Designing a minibinder against a YceI-like protein

This site on the lipid/polyisoprenoid-binding YceI-like domain-containing protein from Actinomycetes poses a mixed chemical problem. Its strands, helices and loops present hydrophobic side chains, charges and open backbone groups side by side, and a binder must cover the greasy parts while giving new partners to the polar groups it takes out of water. All structures and binding effects described here are computed, and none has been measured.

Target sequence: MSIPAATYAIDASHSEVAFTIRHAGIAKVRGRFTEFSGEIVVAEDLAASSANVTIAASSVDTGNAQRDGHLKTSDFFSVDERPEWTFVSSSASGSGDEFTLAGDLTINGITKPVELDVEYNGTNVDAYGVTRVGFSGTTEIAREAFGITWNAPLEAGGFLLGDKVKIFLEISATKA

Starting minibinder, 79 residues: SEELIRAFERSFDALKKLPGDYTAVQFMGEARKLFLDFRDKNSDKGSELDLDDVFNDAMDQATMLFLPELRELNRKRNQ

Folding the sequences together gives this model.
């Protein structure tokens, strides 16, 4: 593992926390969260590394204000009652540039274990001497596992929203 | 895409033949009307129109029009 050991602060302005869900089984709705923060600790041994992330649920942006408004209600995120989502890592495993980061994801007040498939994208030192690391991550969750079950019927047995939510992360972080 | 349009029309046609539960028929009928209206109003924009976005917007607008009924259906589904 070639990642320089250090504590890195997530740079939200150069990072993306995104998701997709199926609409009517055939279309995809893509969204992102625009306000989040976190810390990544890279240890000499990958297994001792950790990450903690907080996401503002009200920062959801799907490109449609009416949809975003509905997502913030008690049908979905209940952002007034539960304004923050969190991820707290528990273990990291693997070798090389591709590894698994396990942790606890809390959405809607419900905590579930998840595994992130992570790729280390490299380290750069910018013109100001700031060390920056990059990671890509993906995972998939079931929204019903987090109590988010709202849907709309289409035909006998069919529904508007899929249960599976695909999550895509592009993370840029700077040495603290 | 053209495939999205064909799938949507097949689903709507299938729903129109079902007796009984008019909420799904009304919801899909309104979504279809909104989709076609928006597409037609923007037809002179040609290939720049993203039909997936138009479809998703129509479904969202129909959802808001039928929100009380859809919330009731969700309440029953979760019992």
């Amino acid at each position: 593992m070639s990642i320089p050991a250090a504590t890195y602060a997530i740079d939200a302005s150069h990072s993306e926390v995104a998701f997709t869900i199926r609409h009517a089984g055939i279309a995809k709705v893509r969204g992102r969260f625009t306000e989040f923060s976190g810390e990544i600790v890279v240890a000499e041994d990958l297994a001792a590394s950790s990450a903690n992330v907080t996401i503002a649920a009200s920062s959801v942006d799907t490109g449609n204000a009416q949809r975003d408004g509905h997502l913030k209600t008690s049908d979905f995120f209940s952002v007034d009652e539960r304004p923050e989502w969190t991820f707290v890592s528990s273990s990291a495993s693997g070798s090389g540039d591709e590894f698994t980061l396990a942790g606890d994801l809390t959405i809607n007040g419900i905590t579930k274990p998840v595994e992130l498939d992570v790729e280390y994208n490299g380290t750069n030192v910018d013109a100001y001497g700031v060390t920056r690391v990059g990671f890509s991550g993906t995972t998939e969750i079931a929204r019903e596992a987090f109590g988010i079950t709202w849907n709309a019927p289409l035909e006998a047995g069919g529904f508007l929203l899929g249960d599976k939510v695909k999550i895509f992360l592009e993370i840029s972080a700077t040495k603290a | 895409s053209e495939e999205l349009i064909r799938a949507f029309e097949r689903s709507f046609d299938a729903l129109k033949k079902l007796p009984g539960d008019y909420t799904a028929v009304q919801f899909m009928g309104e979504a279809r009307k909104l989709f076609l209206d928006f597409r037609d109003k923007n037809s002179d924009k040609g290939s720049e129109l993203d039909l997936d976005d138009v479809f998703n917007d129509a479904m969202d607008q129909a959802t808001m029009l039928f929100l009380p009924e859809l919330r009731e259906l969700n309440r029953k589904r979760n019992q």

Target residues are always labelled as such, and all others belong to the binder. In the starting model, binder helix 3 supplies most of the contacts, running from the strands around target H23 and K28, past target R67, to the loop around target W150. Each mutant is compared with the reference, the best design so far, which at first is the starting design.

1. N74→L scores below the reference. N74, on helix 3, rests against target W150 and N151 and hydrogen-bonds to the latter's backbone. With leucine, the model cannot place the binder reliably. Leucine is similar in size but has no polar group, so the missing hydrogen bond is a likely cause.

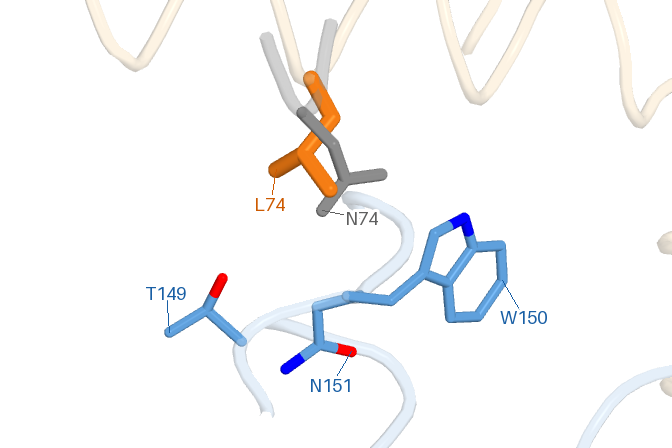
N74→L beside target T149, W150 and N151, with the old side chain gray, the new one orange and target residues blue. These views use one predicted model apiece and draw its polar contacts as dashes; the discussion ignores those that don't recur across predictions.

2. D37→K is a predicted gain and is carried forward. Neither side chain at this helix 2 position keeps contact with the target. Elsewhere, D52 gains a hydrogen bond to the backbone of target K28, F55 meets target H23 and L18 meets target A156, while T63 leaves target W150. The charge reversal presumably acts indirectly.

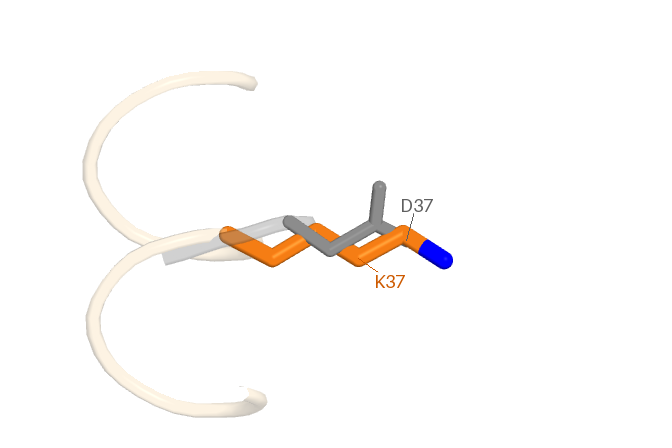
D37→K, with no target residue near enough to draw.

3. N56→D scores far below the reference. N56, on helix 3, lies against target H23 and V29 and hydrogen-bonds to both target H23 and the backbone of target K28. The mutant has no dependable bound arrangement. Aspartate keeps the shape but trades a hydrogen-bond donor for a negative charge, which probably suits this snug position poorly.

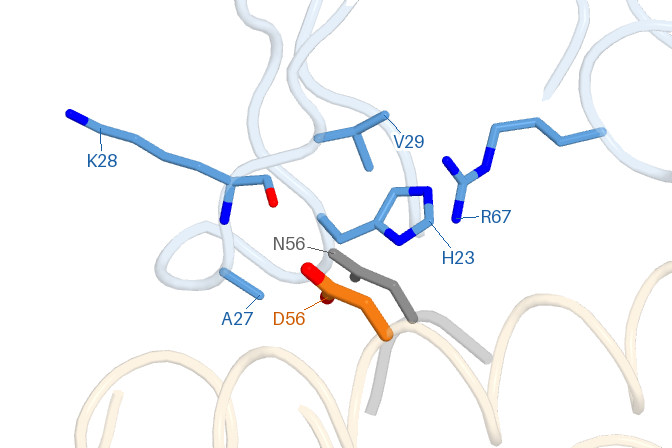
N56→D laid onto the reference pose, near target H23, K28 and V29.

4. N74→Y brings a large predicted loss. The reference asparagine touches target W150 and bonds to the backbone of target N151, whereas tyrosine leaves the binder's placement uncertain. Together with the leucine result, this suggests that the position needs a compact amide, which neither a hydrocarbon nor a long ring with a hydroxyl can imitate.

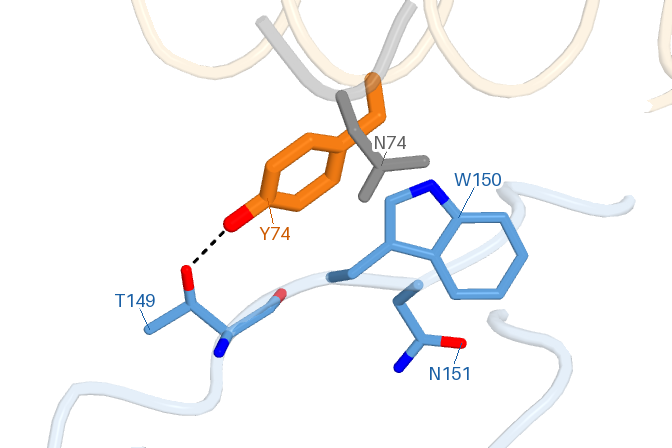
N74→Y beside target T149, W150 and N151.

5. R71→E is expected to hurt. R71, on helix 3, forms a salt bridge with target D75 and leans on target W150. No trustworthy pose emerges for the mutant, but glutamate would put an acid opposite an acid, plausibly turning attraction into repulsion.

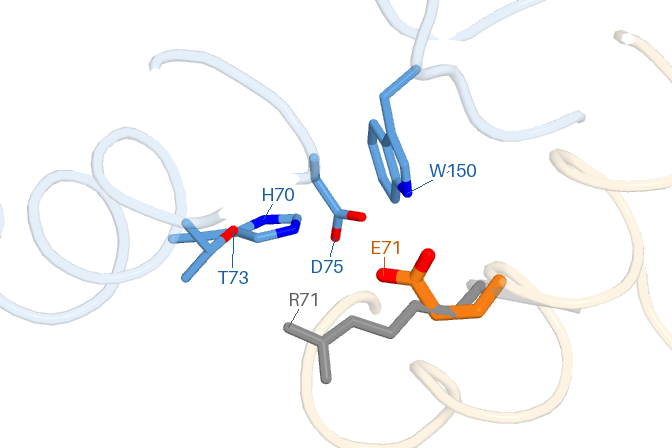
R71→E among target H70, T73, D75 and W150.

6. L73→M scores about level with the reference and is not kept. Both side chains reach from helix 3 to target P153, so either hydrophobic shape seems adequate against the proline ring. Elsewhere, F55 picks up target L160, and D52 loses its bond to the backbone of target K28.

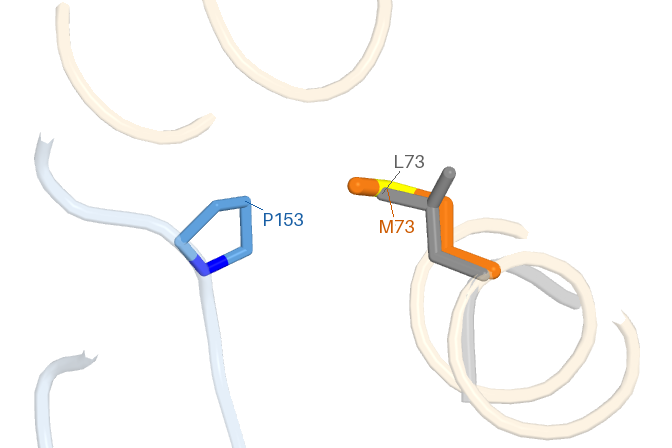
L73→M next to target P153.

7. M28→F makes little predicted difference, and the reference stands. On helix 2, phenylalanine covers target L154 as methionine does. L18 loses touch with target A156, and binder A24 and L73 with target P153, which suggests that those contacts contribute little.

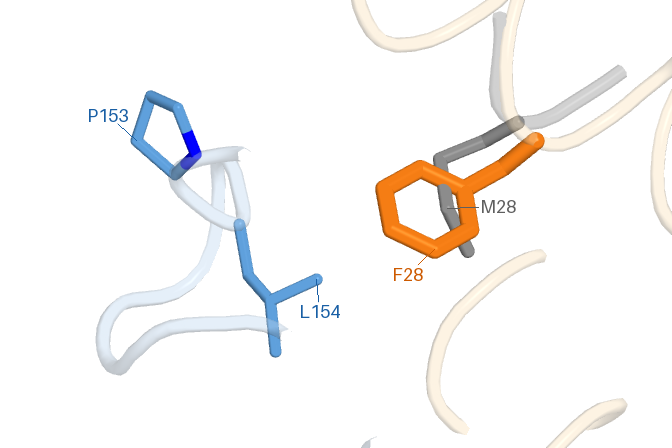
M28→F next to target P153 and L154.

8. E9→F gives a large predicted gain, and this mutant becomes the reference. Position 9, on helix 1, has no lasting target contact before or after. On helix 2, however, V25 now meets target P153 and L154 and makes a backbone-to-backbone hydrogen bond with target E155. Binder L18, A24 and F27 give up contacts along that same loop. The ring may alter how the binder's helices sit together, though the contacts do not establish this.

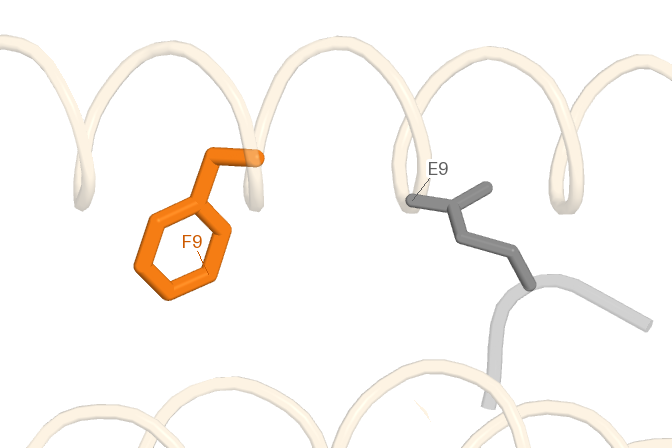
E9→F with the old binder laid onto the new pose and no target residue within drawing range.

9. E48→L/M64→T is a predicted loss. Position 48 lies in a loop and engages the target in neither form. On helix 3, M64 spans target Q66 and H70, while the shorter threonine only hydrogen-bonds to target Q66. V25 and R32 lose hydrogen bonds to target E155, R32 leaves target L154, and E30 comes close to the like charge of target E155. Reduced packing at 64 is a reasonable suspect, but the two changes are not tested apart.

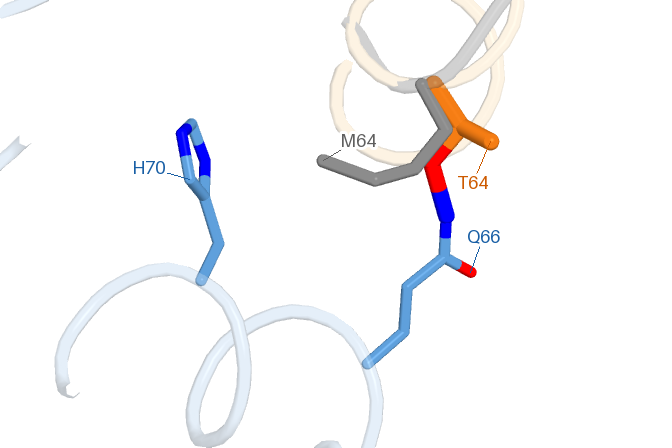
M64→T beside target Q66 and H70.

10. N56→D, now on the reference carrying F9, scores below it. Aspartate holds the hydrogen bond to target H23 and touches target V29, but the bond to the backbone of target K28 disappears. That fits asparagine donating to a backbone carbonyl, which a carboxylate cannot do. M28 and R32 also part from target L154, and V25 loses its bond to target E155.

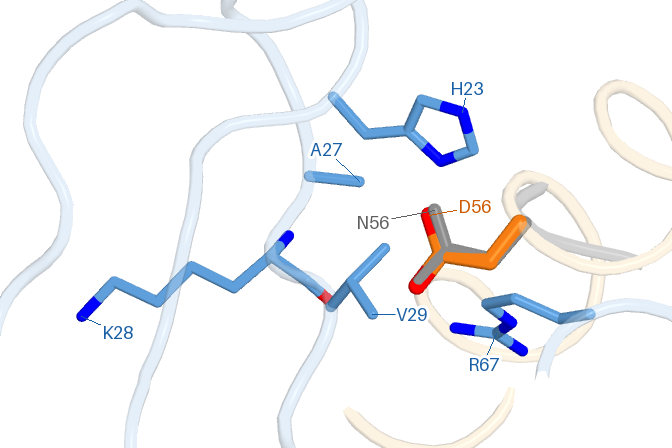
N56→D among target H23, A27, K28, V29 and R67.

11. M28→I/L51→F scores above the reference, and both changes are carried forward. M28 sits against target L154 and L160, whereas isoleucine only grazes these and target A152. Position 51, on helix 3, has no persistent target contact either way. D52 gains a salt bridge with target R30, and L67 and R71 settle against target W150. Meanwhile V25 loses its packing with target L154 and its bond to target E155, and R32 loses a bond to the backbone of target A24. The fit seems to shift toward helix 3, but neither change can be credited alone.

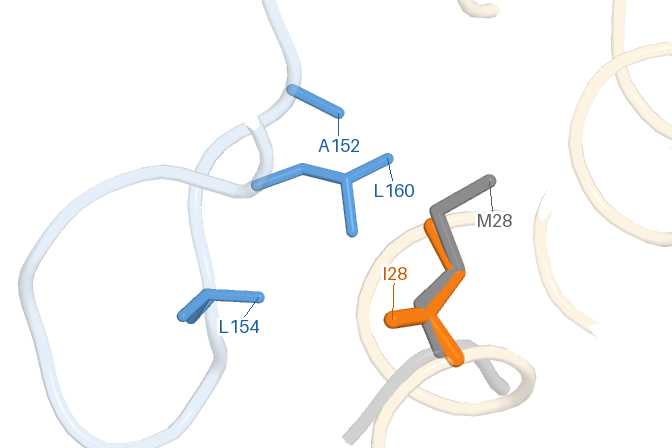
M28→I near target A152, L154 and L160.

12. R32→I is expected to hurt greatly. On helix 2, arginine only brushes target A24 and I26, and isoleucine makes no regular contact. F35 comes away from target I26, and V25 from target P153 and E155, although F27, I28 and T63 gain contact with target A152, L154 and W150, respectively. The arginine's own light contacts do not explain so large an effect, and helix 2 may be seated differently without it.

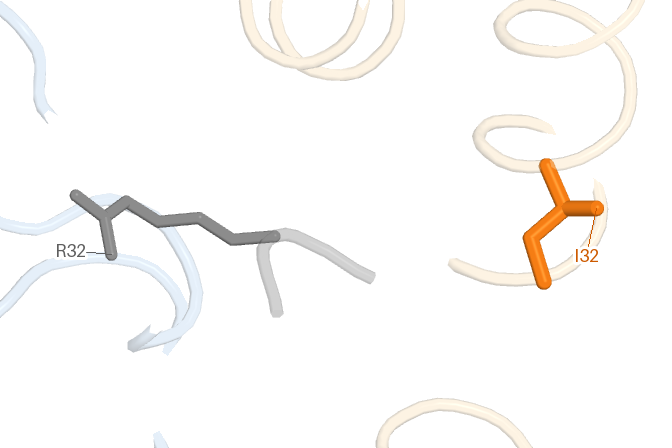
R32→I with the old binder laid onto the new pose and no target residue close enough to show.

13. N56→D, on the reference that now includes I28 and F51, is a large predicted loss. Aspartate preserves the packing with target H23 and V29 and the hydrogen bond to the histidine. Only the bond to the backbone of target K28 goes, making this the clearest sign that the amide donor matters. Shielding a charge from water may add to the cost.

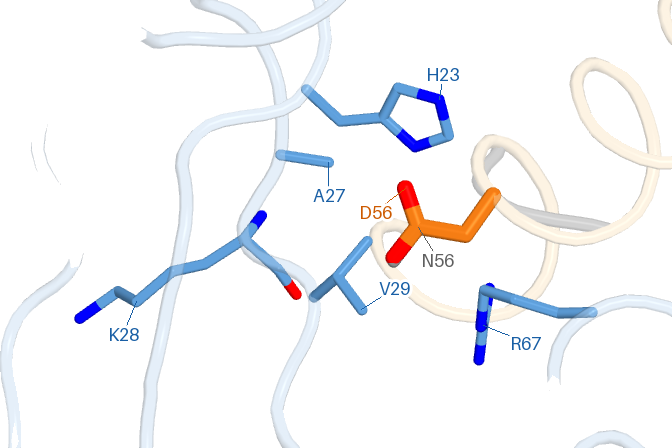
N56→D with target H23, A27, K28, V29 and R67 around it.

14. R32→I/N56→D scores far below the reference. R32 lightly touches target A24 and I26, and N56 bonds to target H23 and K28, but with both replaced the model finds no reliable pose. Each change alone is a large predicted loss on this reference, and neither appears to compensate for the other.

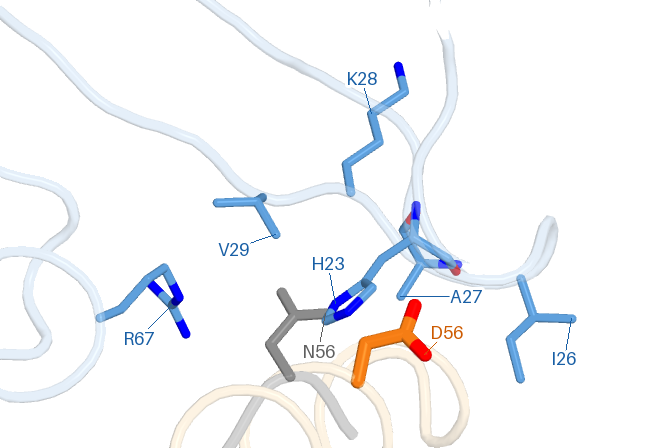
N56→D laid onto the reference pose, near target H23, I26, K28 and V29.

15. D57→N is predicted to be about neutral and is not adopted. In the reference, this helix 3 aspartate only skims target R67, and asparagine skims target N64 and R67. The salt bridge that D57 makes with target R67 in the starting model has already faded, which may be why its charge is dispensable.

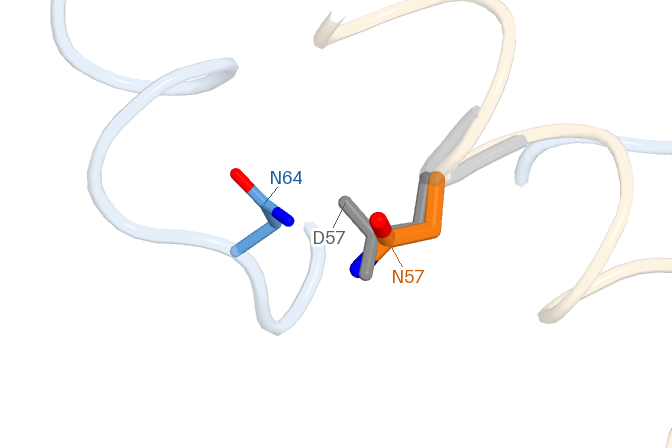
D57→N next to target N64.

The best design overall is mutant 11, which carries E9→F/M28→I/D37→K/L51→F. It scores far above the starting design, and its interface is predicted with confidence.

Final sequence: SEELIRAFFRSFDALKKLPGDYTAVQFIGEARKLFLKFRDKNSDKGSELDFDDVFNDAMDQATMLFLPELRELNRKRNQ

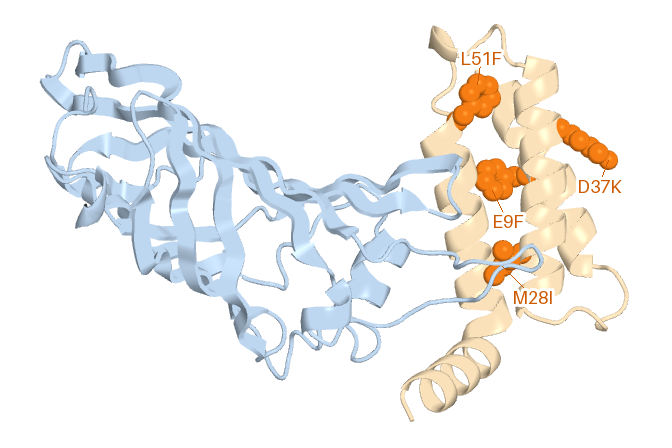
The whole final complex, with the target pale blue, the binder pale orange and side chains that differ from the start as orange spheres.

The predictions favor a binder whose helix 3 pairs precise polar groups with hydrophobic cover. They prefer asparagine at 56 and 74, where small amides bond to the backbone of target K28 and N151, and arginine at 71, opposite target D75. The final model also pairs D52, D60 and R77 with target R30, R67 and E144, respectively, though these binder positions are never varied. Hydrophobic cover comes from F55 and M59 around target H23, M64 on target Q66 and H70, and L67 and L70 on target W150. Helix 2 adds V25 on target P153 and F35 on target I26.

At or beyond the edge of the interface, the predictions favor phenylalanine at 9, lysine at 37, arginine at 32, and I28 together with F51. They tolerate methionine at 73 and asparagine at 57. They argue against an acid at 56 or 71, leucine or tyrosine at 74, isoleucine at 32, and the combination of L48 with T64.